A phenylalanine, grouped with a methionine and isoleucines into a hydrophobic patch, is the landmark of this site. The target is a DUF1320 domain-containing protein from Sphingobacteriaceae, and the binder is an 80-residue helical miniprotein. Nothing here is measured; every structure and effect is a prediction.

Target sequence: MDFITKQDFLTHMYEGSIDAISDNDDEILNDAIATAMAEASGYLSRFNTDIIFISEDKIKYANLRTYIKDMSKWHFINICNVNVDFEIAEKRYKAAIAELGKIQSGRTVPKGWPLAEEDFSGGVFSVTSRTKRGNYF

Starting binder: SPEESRKELEAFIEELQRLLKKEDDEAVDKIQKLFAKYLKKNISDEERKELLKRVGALILITENEEFKKELMEFFDKVAQ

This is the structural model for those sequences.
């Protein structure tokens, strides 16, 4: 189950461009997407990305999908080492990172995104074990 | 010669990028003229591939829809 795929770029982009940039090697774009997904996940620790990234609700996560697509474009161009001016792509990348930073800090509050499950309340050391706790970690 | 072709490609891409950054009323016309001039060239399969790679990247990152349309039309003409 992929949150972002090559098809997501094809709905907004000229397919010939992707193929020309990557010399028809779809694994390059897949690697760029994976890189962007991992990078975005670092900003989303307050949310349940296991639920988010398997969701089919493209409207609920439209902003997040846009951020990851912009980050994927940046990585894709850099992996392919295309000799053009990347200023616009870099600006989009930095904007996506800034928006993810606002989400991470709570300055932007996405409505309805599933929160991370609360970790085990392990700040209490166990000299007196809590009798009702299971293997909750 | 291969060296002359490479220099011509680099100059073309540099001028194209300069025009894409400008938002003046004449930029589209200048881009169309630049494309028409370059399309008159006989280019090797290797040069065509590199040209399509670079124009493809510019299509990918260009936000101005009128510029993107011009780039896509040029891309298609070169790819034929």
């Amino acid at each position: 189950m992929d949150f972002i795929t090559k098809q997501d770029f094809l709905t907004h982009m000229y397919e010939g461009s992707i193929d020309a940039i990557s010399d028809n090697d779809d694994e390059i774009l897949n690697d760029a997407i994976a890189t962007a997904m991992a990078e975005a996940s670092g900003y989303l620790s307050r949310f349940n990305t296991d639920i988010i990234f398997i969701s089919e609700d493209k409207i609920k996560y439209a902003n997040l999908r846009t951020y990851i697509k912009d980050m994927s474009k940046w990585h894709f161009i850099n992996i392919c080492n295309v000799n053009v001016d990347f200023e616009i792509a870099e600006k989009r990348y930095k904007a996506a990172i800034a928006e993810l930073g606002k989400i991470q800090s709570g300055r932007t509050v996405p409505k309805g995104w599933p929160l991370a499950e609360e970790d085990f309340s392990g700040g209490v050391f166990s000299v007196t074990s809590r009798t009702k706790r299971g293997n909750y970690f | 010669s291969p060296e002359e072709s490479r220099k011509e490609l680099e100059a073309f891409i540099e001028e194209l990028q300069r025009l894409l950054k400008k938002e003046d009323d004449e930029a589209v016309d200048k881009i169309q003229k630049l494309f028409a001039k370059y399309l008159k060239k006989n280019i090797s399969d290797e040069e065509r591939k590199e040209l399509l790679k670079r124009v493809g990247a510019l299509i990918l990152i260009t936000e101005n829809e009128e510029f993107k349309k011009e780039l896509m039309e040029f891309f298609d003409k070169v790819a034929q």

Helix 3 of the binder sets Leu60 against that patch (target Met13, Ile21, Lys73, Phe76 and Ile77) and also runs along the target's Val82–Asp85 loop. Helix 1 meets target Asp85 and Glu87, while helix 4 covers target Tyr14, Gly16, Ser17 and Ala20. Each mutant is built on and compared with the parent sequence, meaning the best design so far.

When Ser1→Gly + Lys68→Val + Met72→Asn is modeled, the complex is stabilized. Val68 on helix 4 rests against target His12, whereas the lysine has no steady partner, and Asn72 keeps the methionine's contact with target Tyr14. Position 1 stays out of the interface. Binder Ala57 and Ile59 also pick up target Val84 and Met13, respectively. Closer packing may explain the gain, though no mutation can be credited alone. All three enter the parent sequence.

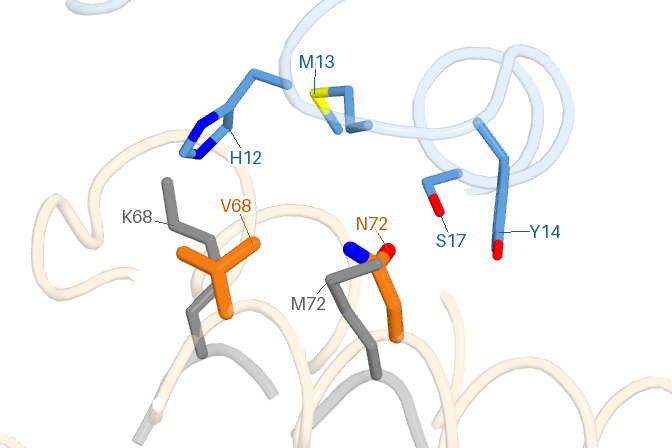
Met72→Asn and Lys68→Val near target His12 and Tyr14, with old side chains gray, new ones orange and target residues blue. Here and below, any dashes link polar atoms that lie close in one sampled model; a bond that most other predictions lack is treated as absent in the text.

The binder with Leu60→Ile + Val68→Arg + Asn72→Ser is a weaker predicted hit than the parent sequence. Ile60 still occupies the hydrophobic patch, and Arg68 hydrogen-bonds to the backbone of target His12, but the short Ser72 only grazes target Tyr14. Binder Lys53 and Ile59 lose packing too, which the hydrogen bond apparently cannot repay.

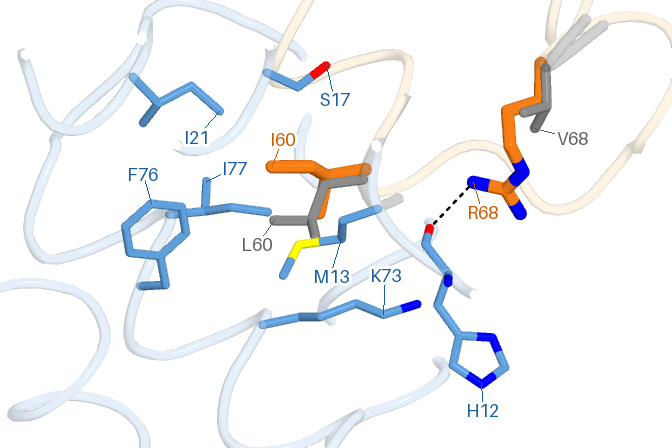
Leu60→Ile and Val68→Arg with target His12, Met13, Ile21 and Phe76.

If Arg54→Tyr + Leu60→Trp + Val68→Gln is applied, predicted binding drops sharply. The mutant cannot be placed reliably, so its contacts are unknown. Tryptophan may be too large for the leucine's space, and replacing Arg54 puts its hydrogen bond to the backbone of target Asn83 at risk.

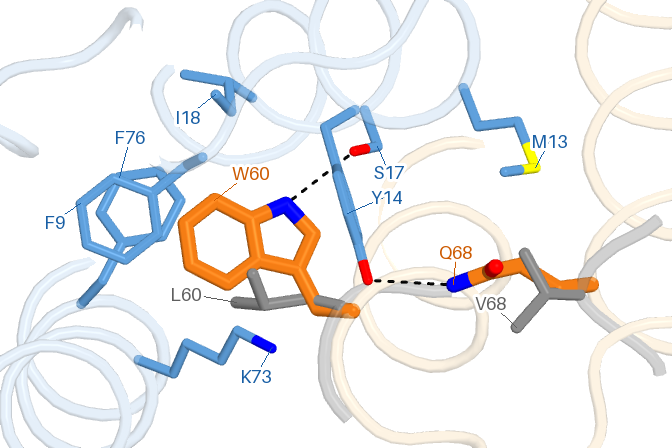
Leu60→Trp and Val68→Gln with target Phe9, Met13, Tyr14 and Phe76.

When Leu58→Val + Glu63→Gln + Asn72→Met is modeled, the complex is strongly destabilized. Val58 still touches target Val84, and Met72 target Tyr14. In the binder's loop, neutral Gln63 stays beside target Arg92 but gives up the salt bridge. That is a plausible cost, although contacts also shift along helices 1 and 3.

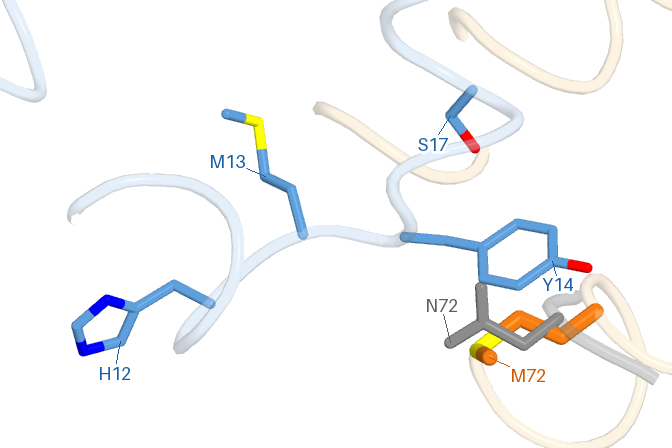
Asn72→Met beside target His12, Met13 and Tyr14.

The binder with Gln32→Lys is predicted to be comparable to the parent sequence. Neither side chain at this helix 2 position engages the target steadily, which probably explains the indifference. Binder Lys21 loses its packing against target Asp85 at no evident cost. The mutation is not kept.

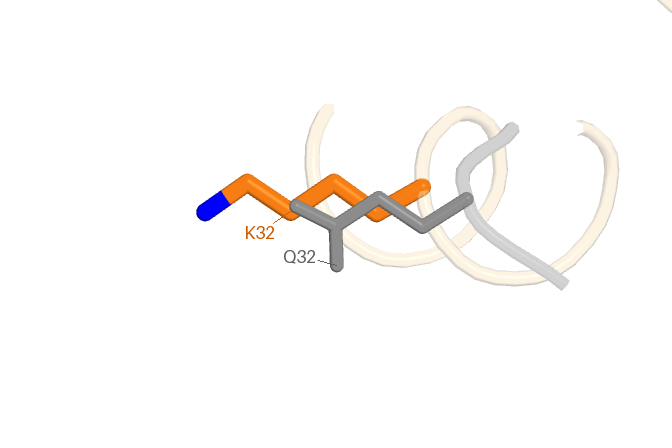
Gln32→Lys, with no target residue close enough to draw.

If Asp29→Glu is applied, binding is expected to stay flat. This swap, also on helix 2, preserves the charge and neither makes nor breaks a target contact. The parent sequence stands.

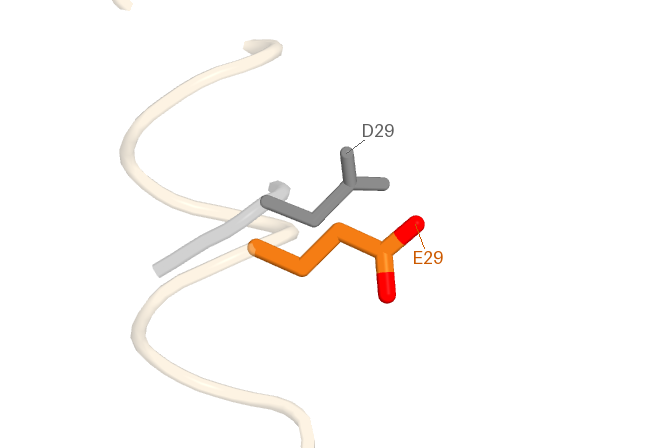
Asp29→Glu, with no target residue within drawing range.

When Gln17→Arg is modeled, the complex is destabilized. The glutamine on helix 1 lies against target Val84 and Asp85 and hydrogen-bonds to the latter's backbone. Arginine forms a salt bridge with Asp85 but abandons both the backbone bond and Val84, while binder Ile61 leaves target Ala89. A new charge pair seems worth less here than the glutamine's fit.

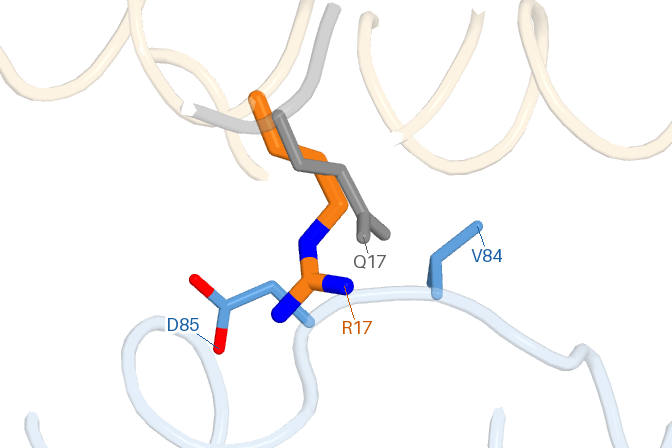
Gln17→Arg next to target Val84 and Asp85.

The binder with Lys49→Asn + Arg54→Phe + Leu60→Gln is a far weaker predicted hit than the parent sequence. No trustworthy binding arrangement emerges, and all three mutations are suspects. Asparagine cannot reproduce the salt bridge from Lys49 to target Asp23, a phenyl ring offers no hydrogen bond to target Asn83, and glutamine brings a polar amide to the hydrophobic patch.

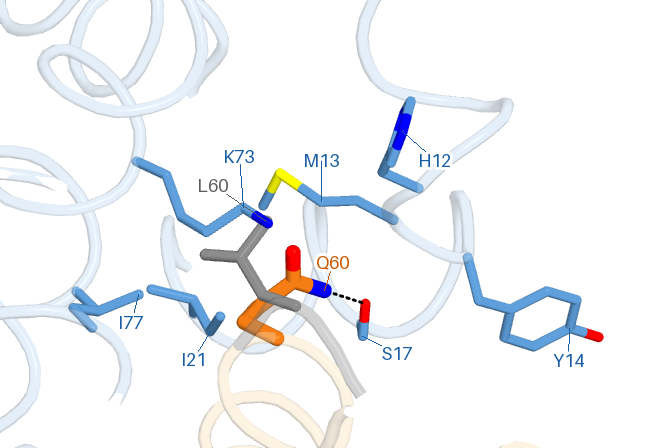
Leu60→Gln among target Met13, Ile21, Lys73 and Ile77.

If Phe75→Lys is applied, computed binding falls steeply. In the parent sequence, this helix 4 ring lies across target Gly16, Ser17 and Ala20, small residues that leave room for a flat hydrophobic group. With a flexible, charged lysine, the binder has no dependable position on the target. As the only mutation, it suggests that the ring is an anchor.

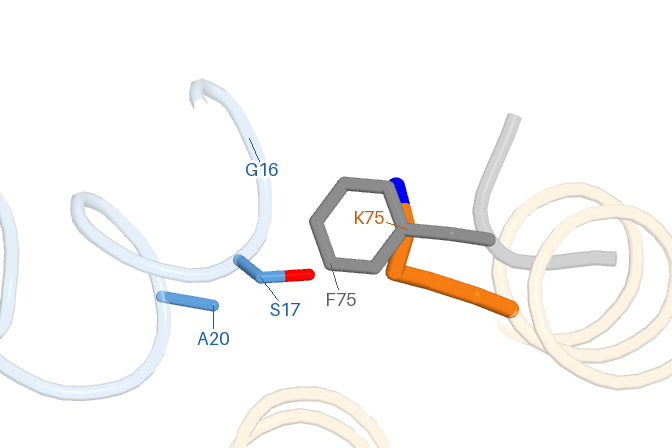
Phe75→Lys facing target Gly16, Ser17 and Ala20.

When Ile13→Leu + Leu58→Phe + Thr62→Lys is modeled, the complex is severely destabilized. Beforehand, binder Ile13 merely brushes target Asn83, Leu58 leans on target Val84, and Thr62 makes a backbone hydrogen bond to target His12. The larger residues at 58 and 62 might crowd the interface, but the mutant's placement is too uncertain to tell.

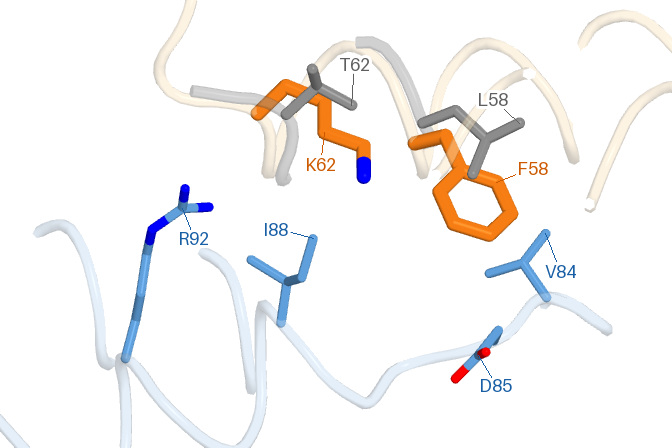
Leu58→Phe and Thr62→Lys with target Val84, Asp85, Ile88 and Arg92.

The binder with Ala57→Phe + Leu60→Val + Asn72→Asp is predicted to be a much weaker hit than the parent sequence. It does not dock convincingly. Ala57 fits against target Val82 and Val84, where a ring may find no room; valine shortens the reach toward target Phe76; and aspartate adds a charge near target Tyr14. Any of these could contribute.

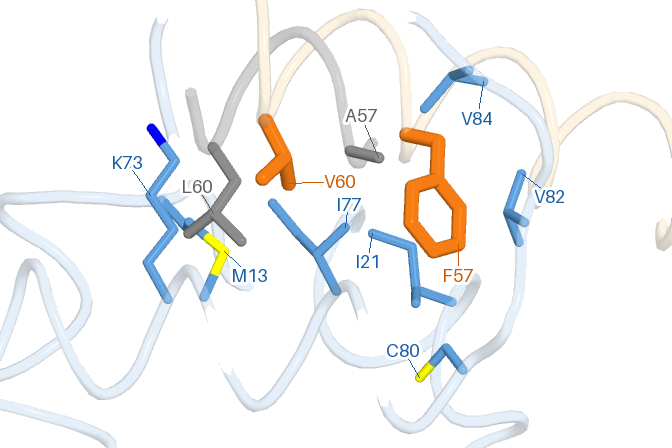
Leu60→Val and Ala57→Phe with target Met13, Ile21, Val82 and Val84.

If Tyr38→Arg + Glu47→Asn + Asn72→Glu is applied, predicted binding goes down. Positions 38 and 47 have no lasting target contact before or after. Glu72 hardly reaches target Tyr14, the asparagine's partner, and binder Ala57 loses target Val84. Position 72 is the visible suspect, but the other mutations could affect the binder's own fold.

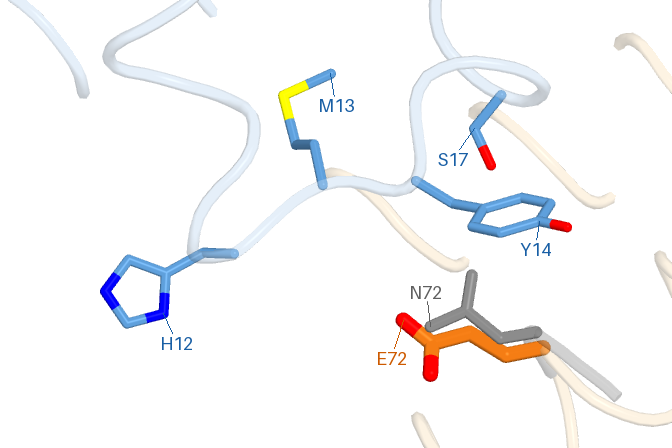
Asn72→Glu near target His12, Tyr14 and Ser17.

When Gln17→Met is modeled, the complex loses stability. Methionine preserves the packing against target Val84 and Asp85 but lacks the amide that bonds to the Asp85 backbone, and binder Ala57 again slips off Val84. Both replacements for Gln17 lose that hydrogen bond, making it the likely reason glutamine is preferred.

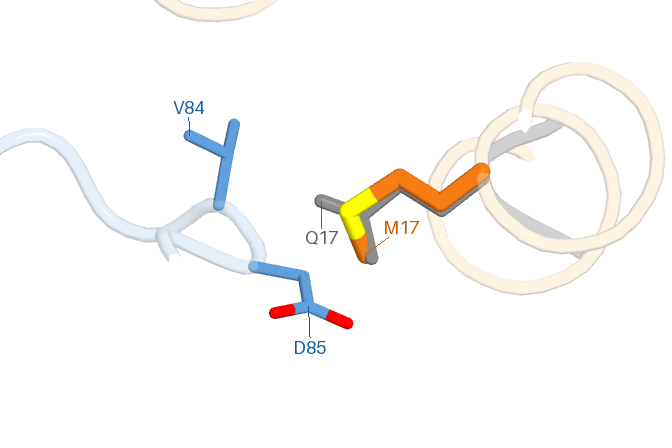
Gln17→Met alongside target Val84 and Asp85.

The binder with Lys21→His + Gly56→Met + Leu58→Arg is a far weaker computed hit than the parent sequence. With no credible docked structure, the reasons are conjecture. Mostly neutral histidine would forfeit the salt bridges to target Asp85 and Glu87, methionine adds bulk where glycine skims target Met13, Ser17 and Ile21, and arginine puts a charge by hydrophobic target Val84.

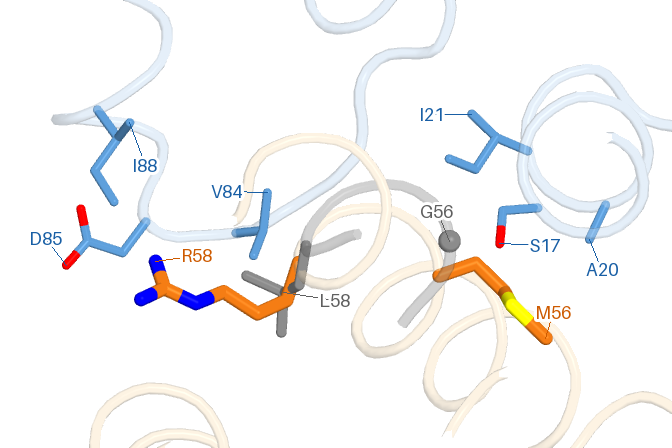
Gly56→Met and Leu58→Arg with target Ser17, Ile21, Val84 and Asp85.

If Lys21→Glu + Ile61→Phe + Thr62→Val is applied, binding is expected to decline. Phe61 keeps target Ala89 and additionally reaches target Lys73, Ile77 and Arg92. However, binder Glu21 replaces the lysine's salt bridges with a negative charge near target Glu87, and Val62 loses the backbone bond to target His12. Together with lost packing on target Val84, these costs appear to outweigh the ring's new contacts.

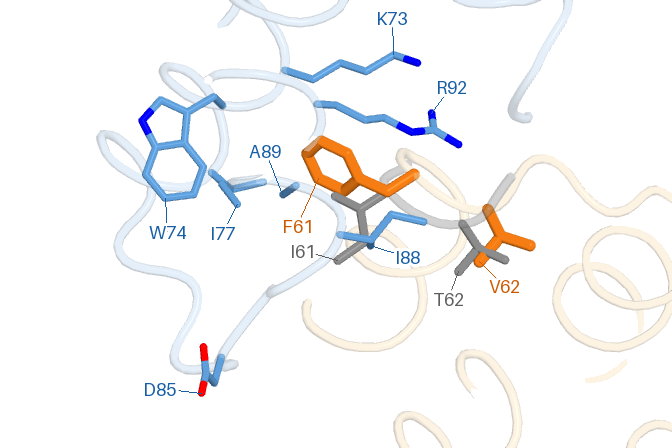
Ile61→Phe and Thr62→Val with target Lys73, Ile77, Ala89 and Arg92.

When Lys53→Leu is modeled, the complex is greatly destabilized. This helix 3 lysine lays its hydrocarbon stem along target Ala20, Ile21 and Val82 and hydrogen-bonds to the backbone of target Cys80. Leucine retains only Ile21 and Val82, and the salt bridge from binder Lys49 to target Asp23 also disappears. The position seems to need length and a polar tip.

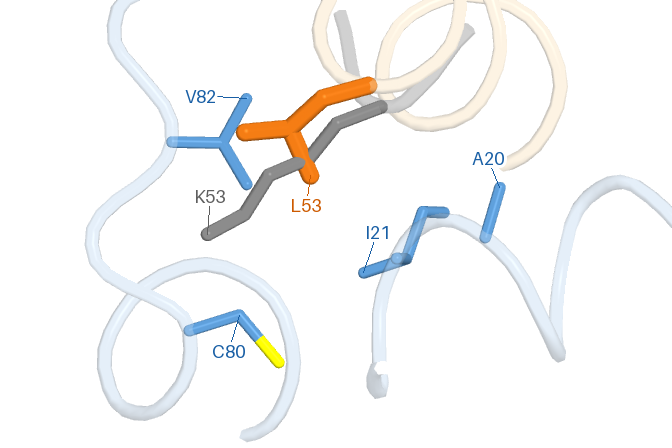
Lys53→Leu among target Ala20, Ile21, Cys80 and Val82.

The binder with Leu60→Tyr is a much weaker predicted hit than the parent sequence. Tyrosine keeps the leucine's partners and adds target Phe9 and Ile77, while binder Ala57 loses target Val84. Contacts alone do not explain so large a drop; burying a hydroxyl or wedging in a rigid ring may be responsible.

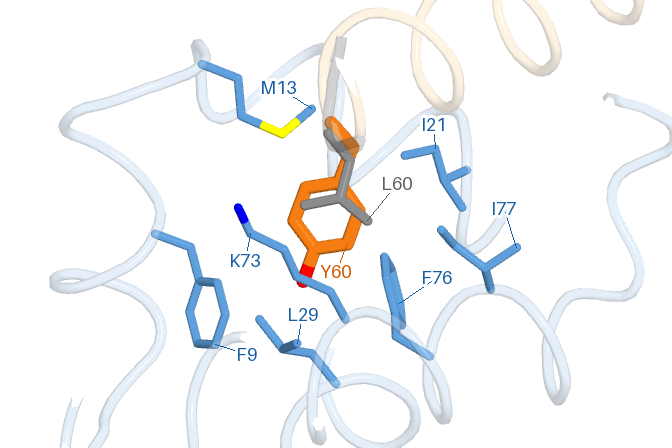
Leu60→Tyr among target Phe9, Met13, Ile21, Phe76 and Ile77.

If Leu52→Thr is applied, predicted binding goes up. Both side chains only skirt target Ala20, so the benefit is probably indirect. Next door on helix 3, Lys53 moves its hydrogen bond from the backbone of target Cys80 to that of target Ile21, though this need not be the cause. The mutation is kept.

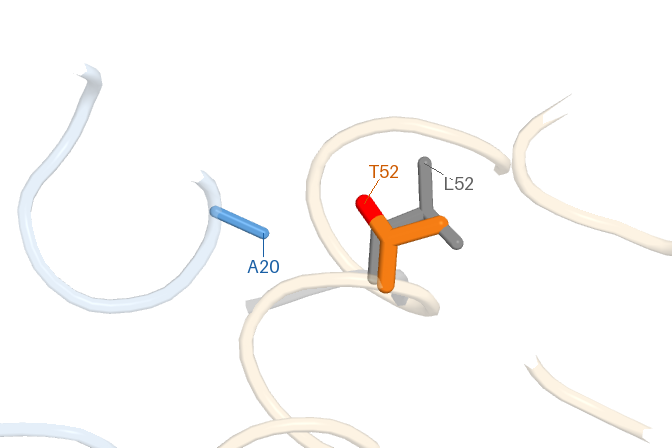
Leu52→Thr beside target Ala20.

The best design overall carries Ser1→Gly + Leu52→Thr + Lys68→Val + Met72→Asn. It is predicted to be far better than the starting binder, with a confidently modeled interface.

Final binder: GPEESRKELEAFIEELQRLLKKEDDEAVDKIQKLFAKYLKKNISDEERKELTKRVGALILITENEEFVKELNEFFDKVAQ

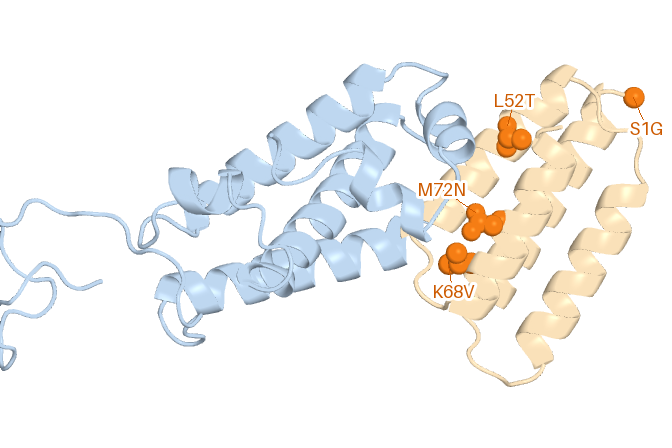
The final complex, with the target pale blue, the binder pale orange and side chains that differ from the start as orange spheres.

For this target, the predictions favor a binder centered on a medium-sized aliphatic residue, Leu60, against target Met13, Ile21 and Phe76, supported by aromatic Phe75 over target Gly16, Ser17 and Ala20. Small Ala57 and aliphatic Leu58 cover the target's loop valines, while compact Val68 and neutral Asn72 suit target His12 and Tyr14, although these preferences rest on combined mutations.

Around that core, the models favor hydrogen bonds from binder Gln17 and Lys53 to the target's backbone. They also retain complementary charges: binder Lys21 with target Asp85 and Glu87, Lys49 with target Asp23, and Glu63 with target Arg92. At the rim, threonine is preferred over leucine at 52. The clearest things to avoid in the binder are tyrosine at 60, lysine at 75, leucine at 53, and arginine or methionine at 17, each predicted to weaken binding on its own.